# Side-chain swaps in a nanobody against a Chloroflexota SRPBCC domain-containing protein

Target sequence: MLREGASMKELRTEIEIQATPDKVWQVLTSLDKYPEWNPFIHHAVGKAKVGEKVDITFKSGSKEMTLHCTVVKVEPNKELRWKYHIALPILFSGEHSFIIEQVEGNKIRFIDREIFNGLLVSSQARDIDTNSKQGFEAMDKALKIQAELN

Starting nanobody (VHH): QVQLVESGGGLVQAGGSLRLSCAASGRTSSITTMAWFRQAPGKEREFVAAVRGPDRLFYADSVKGRFTISRDNAKNTVFLQMNSLKPEDTAVYYCAAEVVDYTGGKYEFEDYWGQGTQVTVSS

In silico complex, binder last:
Amino acid sequence: MLREGASMKELRTEIEIQATPDKVWQVLTSLDKYPEWNPFIHHAVGKAKVGEKVDITFKSGSKEMTLHCTVVKVEPNKELRWKYHIALPILFSGEHSFIIEQVEGNKIRFIDREIFNGLLVSSQARDIDTNSKQGFEAMDKALKIQAELN
Amino acid sequence: QVQLVESGGGLVQAGGSLRLSCAASGRTSSITTMAWFRQAPGKEREFVAAVRGPDRLFYADSVKGRFTISRDNAKNTVFLQMNSLKPEDTAVYYCAAEVVDYTGGKYEFEDYWGQGTQVTVSS
């Protein structure tokens, strides 16, 4: 018999992108174009506006899943954030931030960050540190390529 | 697709016991987690206890040692044995279930909720 308490975990990846904040923001917030470039989030349906719903379909390892997210922050050229839960409200939730920090006029640091909370988080820690991290890194690289195109 | 029916609520004196039941019907083979939540007047709904798969049990700190969740594997029924009840346990108790669907090559998760059963603990 296993007994588990609630826990919190952070996953954070970064990449430098040789593009303006506006260009990166445009790619990031064009949710309908995600199938064209994003190897992690294959589909995103909704609006990048606070309070709106965004349904994402993503690949984690060999599995494909749909999450029903609510947008909680939109700071143009700086941050997009959404949240979701997947296993009843207290069991597993995530809050995912896409952060753009300008380094120079044509160079930004992109931070891909998620805070996981809930009773199931500790049992998923290895999957987060492997499959989810690989997915974040793949998305970060693809965003870089897409944003650096003319 | 999944219906949840709670029973066993009622009025009980502090220190007493109640046993809640939740029977699931419909597409019950897809249920991965069954849980109890509660909502007291003027408060947000809060987690009480859950059972996931065959043997993973979870409890809120406020009920550990007093409440026991159990499952009848054959009937998709979950129980909440509530002992040493306190007035602060007074709430509507909701049964909830998570269903995992595999459709079109992808997994989707859905939550289902019962209508609730009132538990009142008098001093």

All structures and binding effects described here were predicted by computation, not measured. Numbering is sequential along each chain, and residues belong to the binder unless assigned to the target.

The starting site had three parts. CDR3 ran along a target strand at K63 to T66. A hydrophobic target loop, I86 to L91, lay against CDR1, CDR3 and the framework. CDR2 reached target L119, L120 and S123 and the target's N-terminus.

## The CDR2 and CDR3 contacts

Trial 1 swapped F to L at position 58 and E to L at position 98, and was likely a large setback. F58 had rested on target E4, L119 and L120, and E98 on target A87 and L88. The variant could not be placed reliably, so a lost aromatic surface and crowding at the loop were only possible causes.

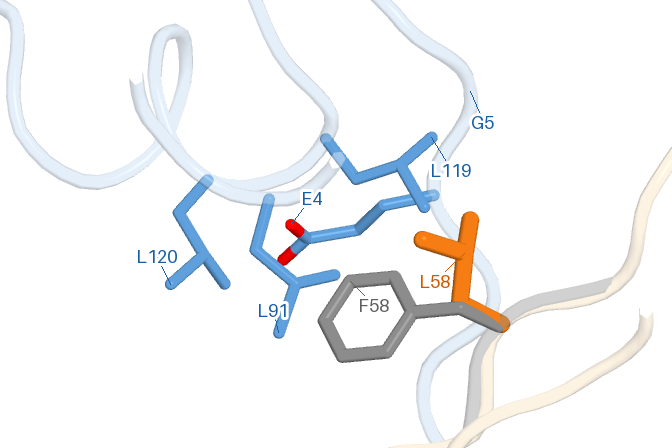
F to L at position 58, overlaid on the earlier pose, with the old side chain gray, the new one orange and target E4, L119 and L120 blue. Here and below, any dashes link polar atoms that lie close in one sampled model; a bond that most other predictions lack is treated as absent in the text.

Following R to L at position 52, L to T at position 57 and Y to H at position 107 in trial 2, the binder was predicted to bind more weakly. R52 had touched target L120, while L57 and Y107 had made backbone hydrogen bonds to the target's N-terminus and strand, respectively. No dependable structure showed which contact suffered.

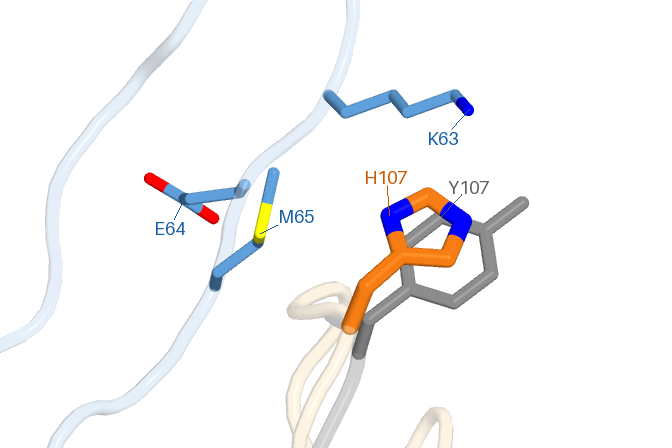
Y to H at position 107, overlaid on the earlier pose beside target K63, E64 and M65.

With R to L at position 52 and K to S at position 106 introduced in trial 3, predicted affinity held about steady. L52 still met target L120, and S106 kept the contact with target E64 while adding a hydrogen bond to target T66. Gains elsewhere, including F58 against target L91, may have been offset by losses such as F37 against target P89. The starting design was retained.

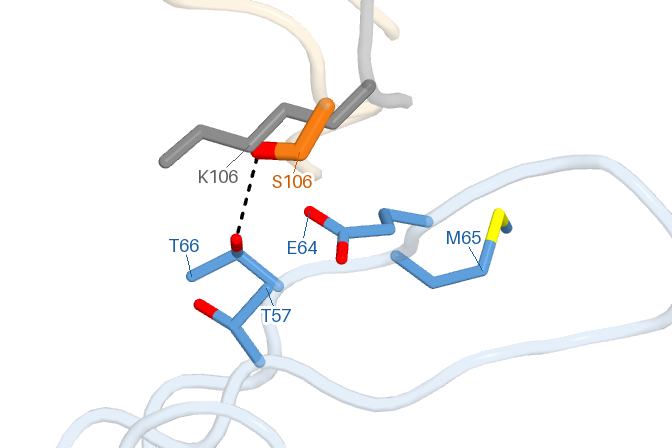
K to S at position 106, with target E64, M65 and T66.

The trial 4 variant, K to S at position 106 and E to R at position 108, was predicted to bind more avidly than the best design so far, and both swaps were kept. S106 again hydrogen-bonded to target T66, and R108 lay against that threonine, which E108 had only grazed. F109 reached target L67 and E110 hydrogen-bonded to target H68, although CDR2 lost hydrogen bonds to target L2 and S123. A closer fit along the strand may have outweighed those losses.

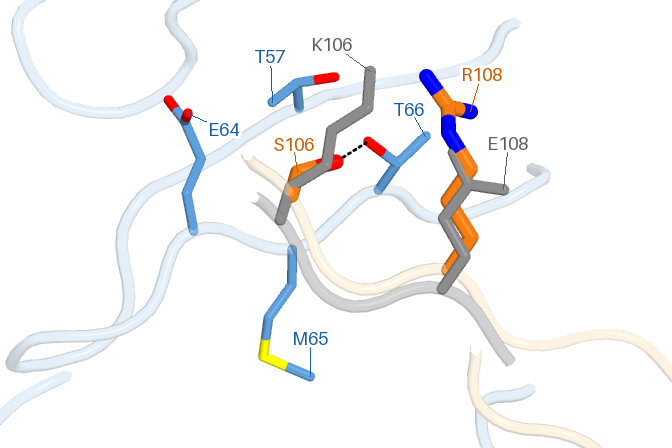
K to S at position 106 and E to R at position 108, with target E64, M65 and T66.

## The target strand and its surroundings

The trial 5 variant, A to S at position 97 and Y to H at position 107, was predicted to bind far worse. A97 had only brushed target L88, whereas Y107 had lain against target K63 and M65. Histidine may have covered those long side chains less well, but the complex was too uncertain to tell.

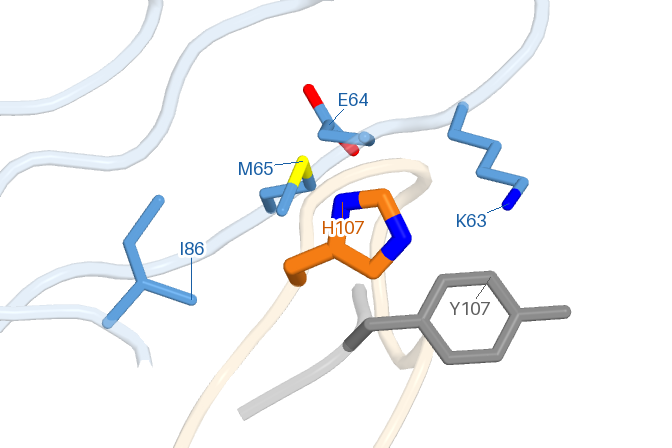
Y to H at position 107, overlaid on the earlier pose near target K63, M65 and I86.

Trial 6, T to V at position 33 with Y to W at position 107, was likely a major setback. T33 had contacted target L88, and valine is close to threonine in size. The bulkier tryptophan at the strand was therefore the more plausible cause, though no trustworthy binding arrangement emerged.

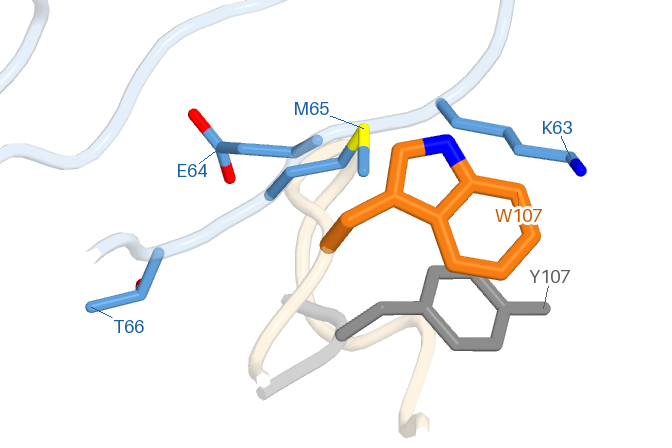
Y to W at position 107, overlaid on the earlier pose along target K63 to T66.

Following R to G at position 56 and S to A at position 106 in trial 7, the binder was expected to bind much more weakly. R56 had been marginal beside target L120 and S123, while S106 had offered target T66 a hydroxyl that alanine lacks. That loss or a more flexible CDR2 could have mattered, but the new contacts were unresolved.

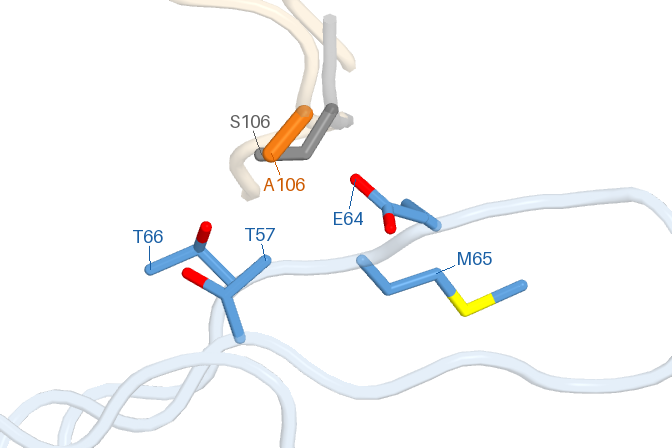
S to A at position 106, with target E64, M65 and T66.

With E to Y at position 98 and G to M at position 105 introduced in trial 8, computed affinity fell sharply. E98 had sat against target A87 and L88, and G105 had skimmed target E64. Both swaps added bulk, which suggested crowding, although there was no reliable model to confirm it.

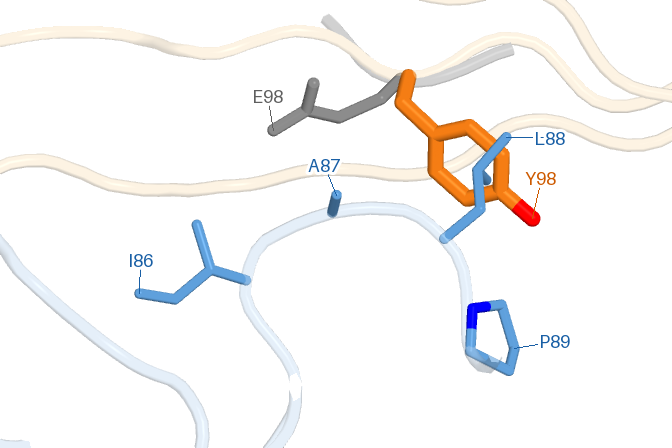
E to Y at position 98, overlaid on the earlier pose beside target I86 to P89.

The trial 9 variant, F to T at position 109 and E to H at position 110, was expected to bind far less avidly than the best design so far. F109 had bridged target M65, L67 and I86, and E110 had hydrogen-bonded to target H68. The variant's position was uncertain, but threonine was probably too small to span that nonpolar patch, and histidine may have replaced the carboxylate poorly.

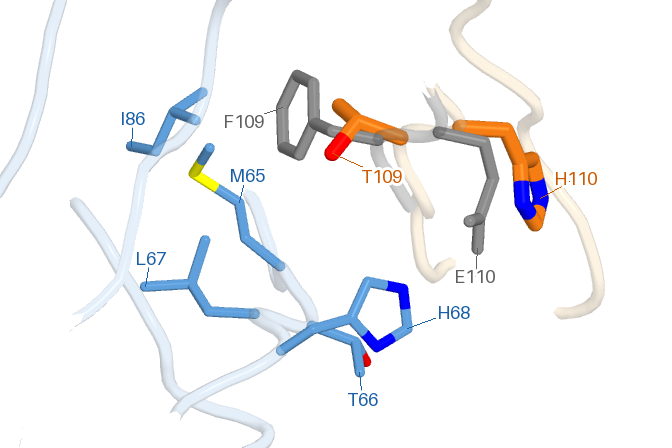
F to T at position 109 and E to H at position 110, overlaid on the earlier pose near target M65, L67, H68 and I86.

The trial 10 variant, S to G at position 106 and E to Y at position 110, was predicted to bind much worse. The swaps removed the side chains that had hydrogen-bonded to target T66 and H68. This may have loosened CDR3 from the strand, though no credible placement was found.

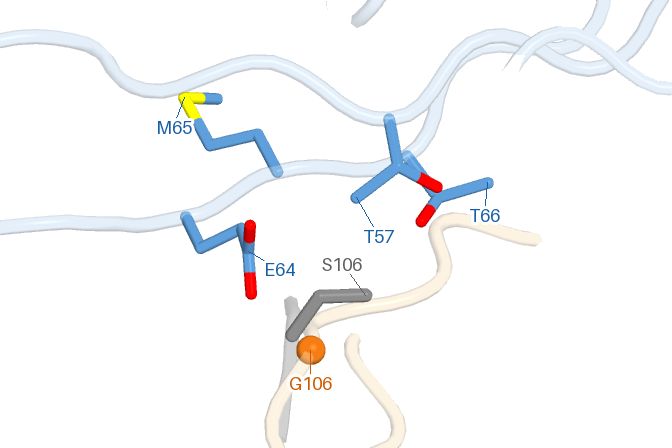
S to G at position 106, overlaid on the earlier pose beside target E64, M65 and T66.

Trial 11, R to Q at position 56 with Y to S at position 107, was likely a severe setback. R56 had made little contact, so losing the ring against target K63 and M65 seemed the likelier cause, although the geometry remained undetermined. The trial 4 design was still the best so far.

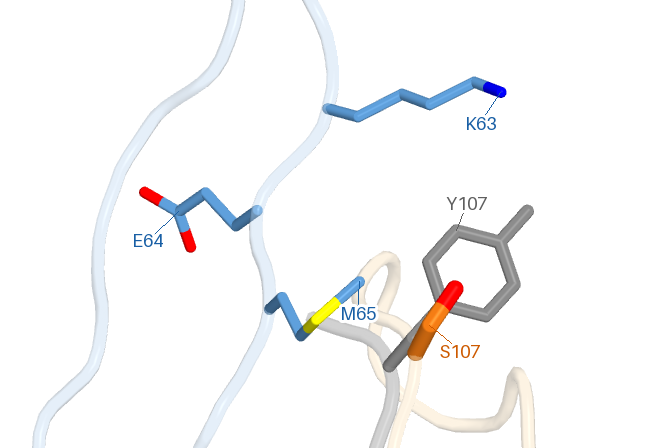
Y to S at position 107, with target K63, E64 and M65.

## The hydrophobic loop and neighbouring helix

Following T to V at position 33, E to G at position 98 and V to R at position 100 in trial 12, the binder was predicted to bind more strongly. V33 touched target L91 as well as L88, G98 made only glancing contact with target A87 and L88, and D111 reached target H85. Removing a hydroxyl and a charge beside the nonpolar loop may have helped. R100 came near the like-charged target K63, which did not explain the gain. All three swaps were carried forward, with their separate effects unknown.

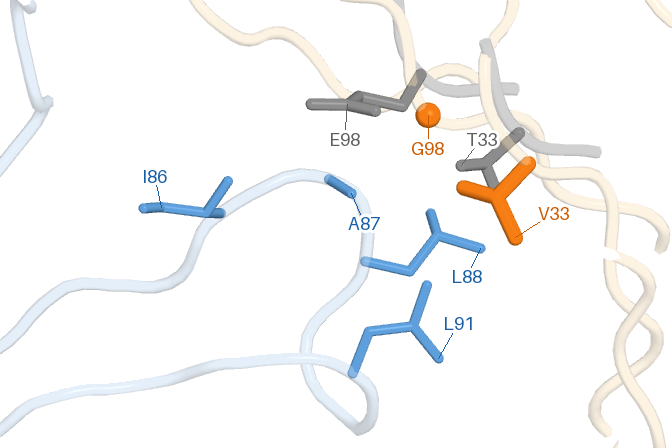
E to G at position 98 and T to V at position 33, with target A87, L88 and L91.

With T to I at position 32 and R to Y at position 52 introduced in trial 13, modelled affinity rose, and both swaps were kept. I32 settled against target A87, which T32 had scarcely reached. Y52 spanned target L91 and L120, where arginine had met only the latter. Broader hydrophobic coverage plausibly outweighed the lost contact between D111 and target L88.

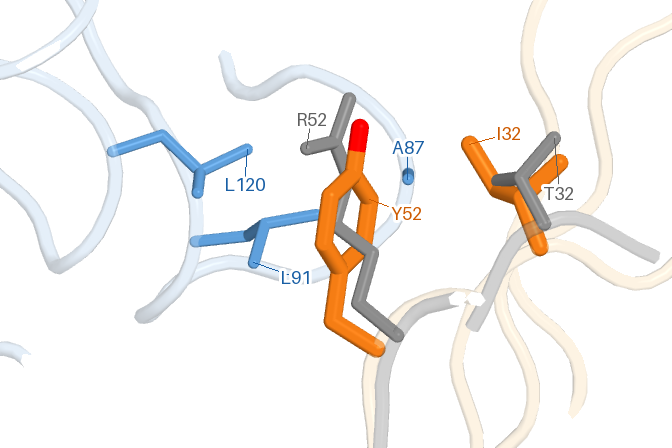
R to Y at position 52 and T to I at position 32, with target A87, L91 and L120.

The trial 14 variant, I to W at position 32, V to M at position 33 and R to K at position 56, was expected to bind far less avidly than the best design so far. W32 added contact with target I86 and M33 with target A87, while K56 found no lasting partner. However, Y107 lost target M65, and D61 approached the like-charged target E4. The larger CDR1 side chains may have shifted the binder at the expense of its fit elsewhere.

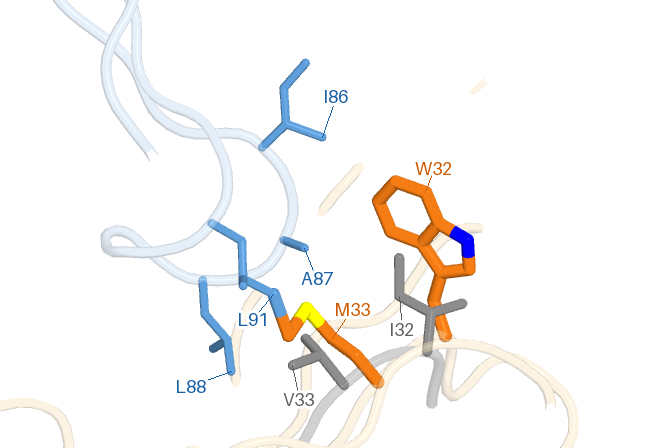
V to M at position 33 and I to W at position 32, with target I86, A87, L88 and L91.

The trial 15 variant, V to I at position 33, Y to I at position 52 and G to S at position 98, was predicted to bind worse. I33 traded target L88 for A87, I52 kept the tyrosine's partners, and S98 met target A87 and L88. D111 gained a hydrogen bond to the backbone of target L88, but I32 lost target A87 and F109 lost target L67. Added bulk at the loop may have displaced these neighbours.

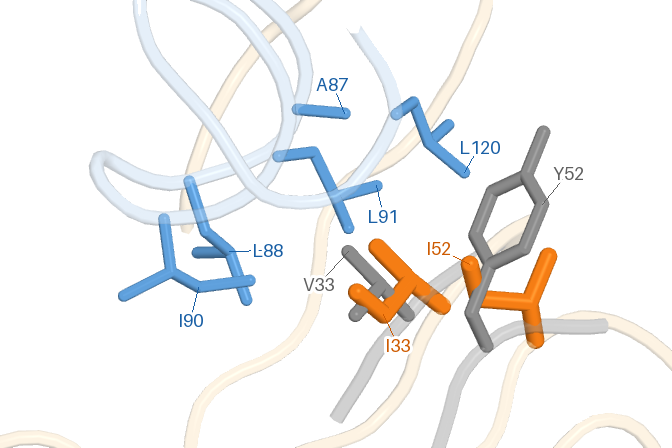
V to I at position 33 and Y to I at position 52, with target A87, L88, L91 and L120.

## The whole interface

The best design overall came from trial 13 and was predicted to bind far better than the start. It carried I32, V33, Y52, G98, R100, S106 and R108.

Final sequence: QVQLVESGGGLVQAGGSLRLSCAASGRTSSIIVMAWFRQAPGKEREFVAAVYGPDRLFYADSVKGRFTISRDNAKNTVFLQMNSLKPEDTAVYYCAAGVRDYTGGSYRFEDYWGQGTQVTVSS

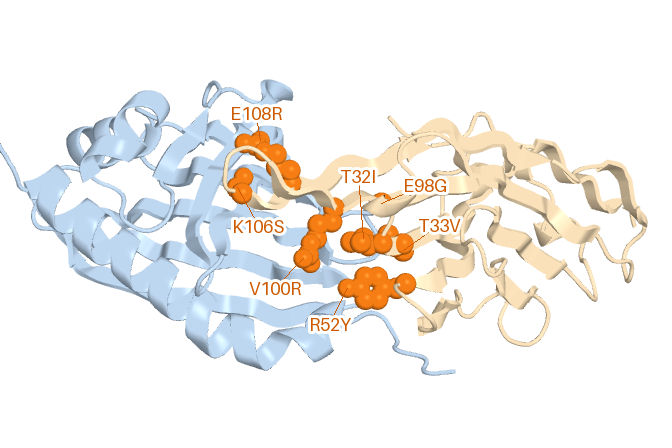
The final complex, with the target pale blue, the binder pale orange and side chains that differ from the start as orange spheres.

Because swaps always came in groups, the preferences at single positions remained inferences. Along the target strand, the predictions favored Y107 for backbone pairing and side-chain packing, and F109 for bridging target M65, L67 and I86. Polar partners flanked them: S106 and R108 at target T66, E110 at target H68 and D111 at target H85.

At the loop and helix, they favored moderate aliphatic side chains at positions 32 and 33, tyrosine at 52 and glycine at 98. F37, F47, F58, A96 and W113 completed the nonpolar surface against target L88, P89, I90 and L119. The predictions argued against replacing Y107 or F109, removing the hydrogen-bonding groups at 106 and 110, or placing bulkier side chains at 32, 33 and 98, even where these added local contact.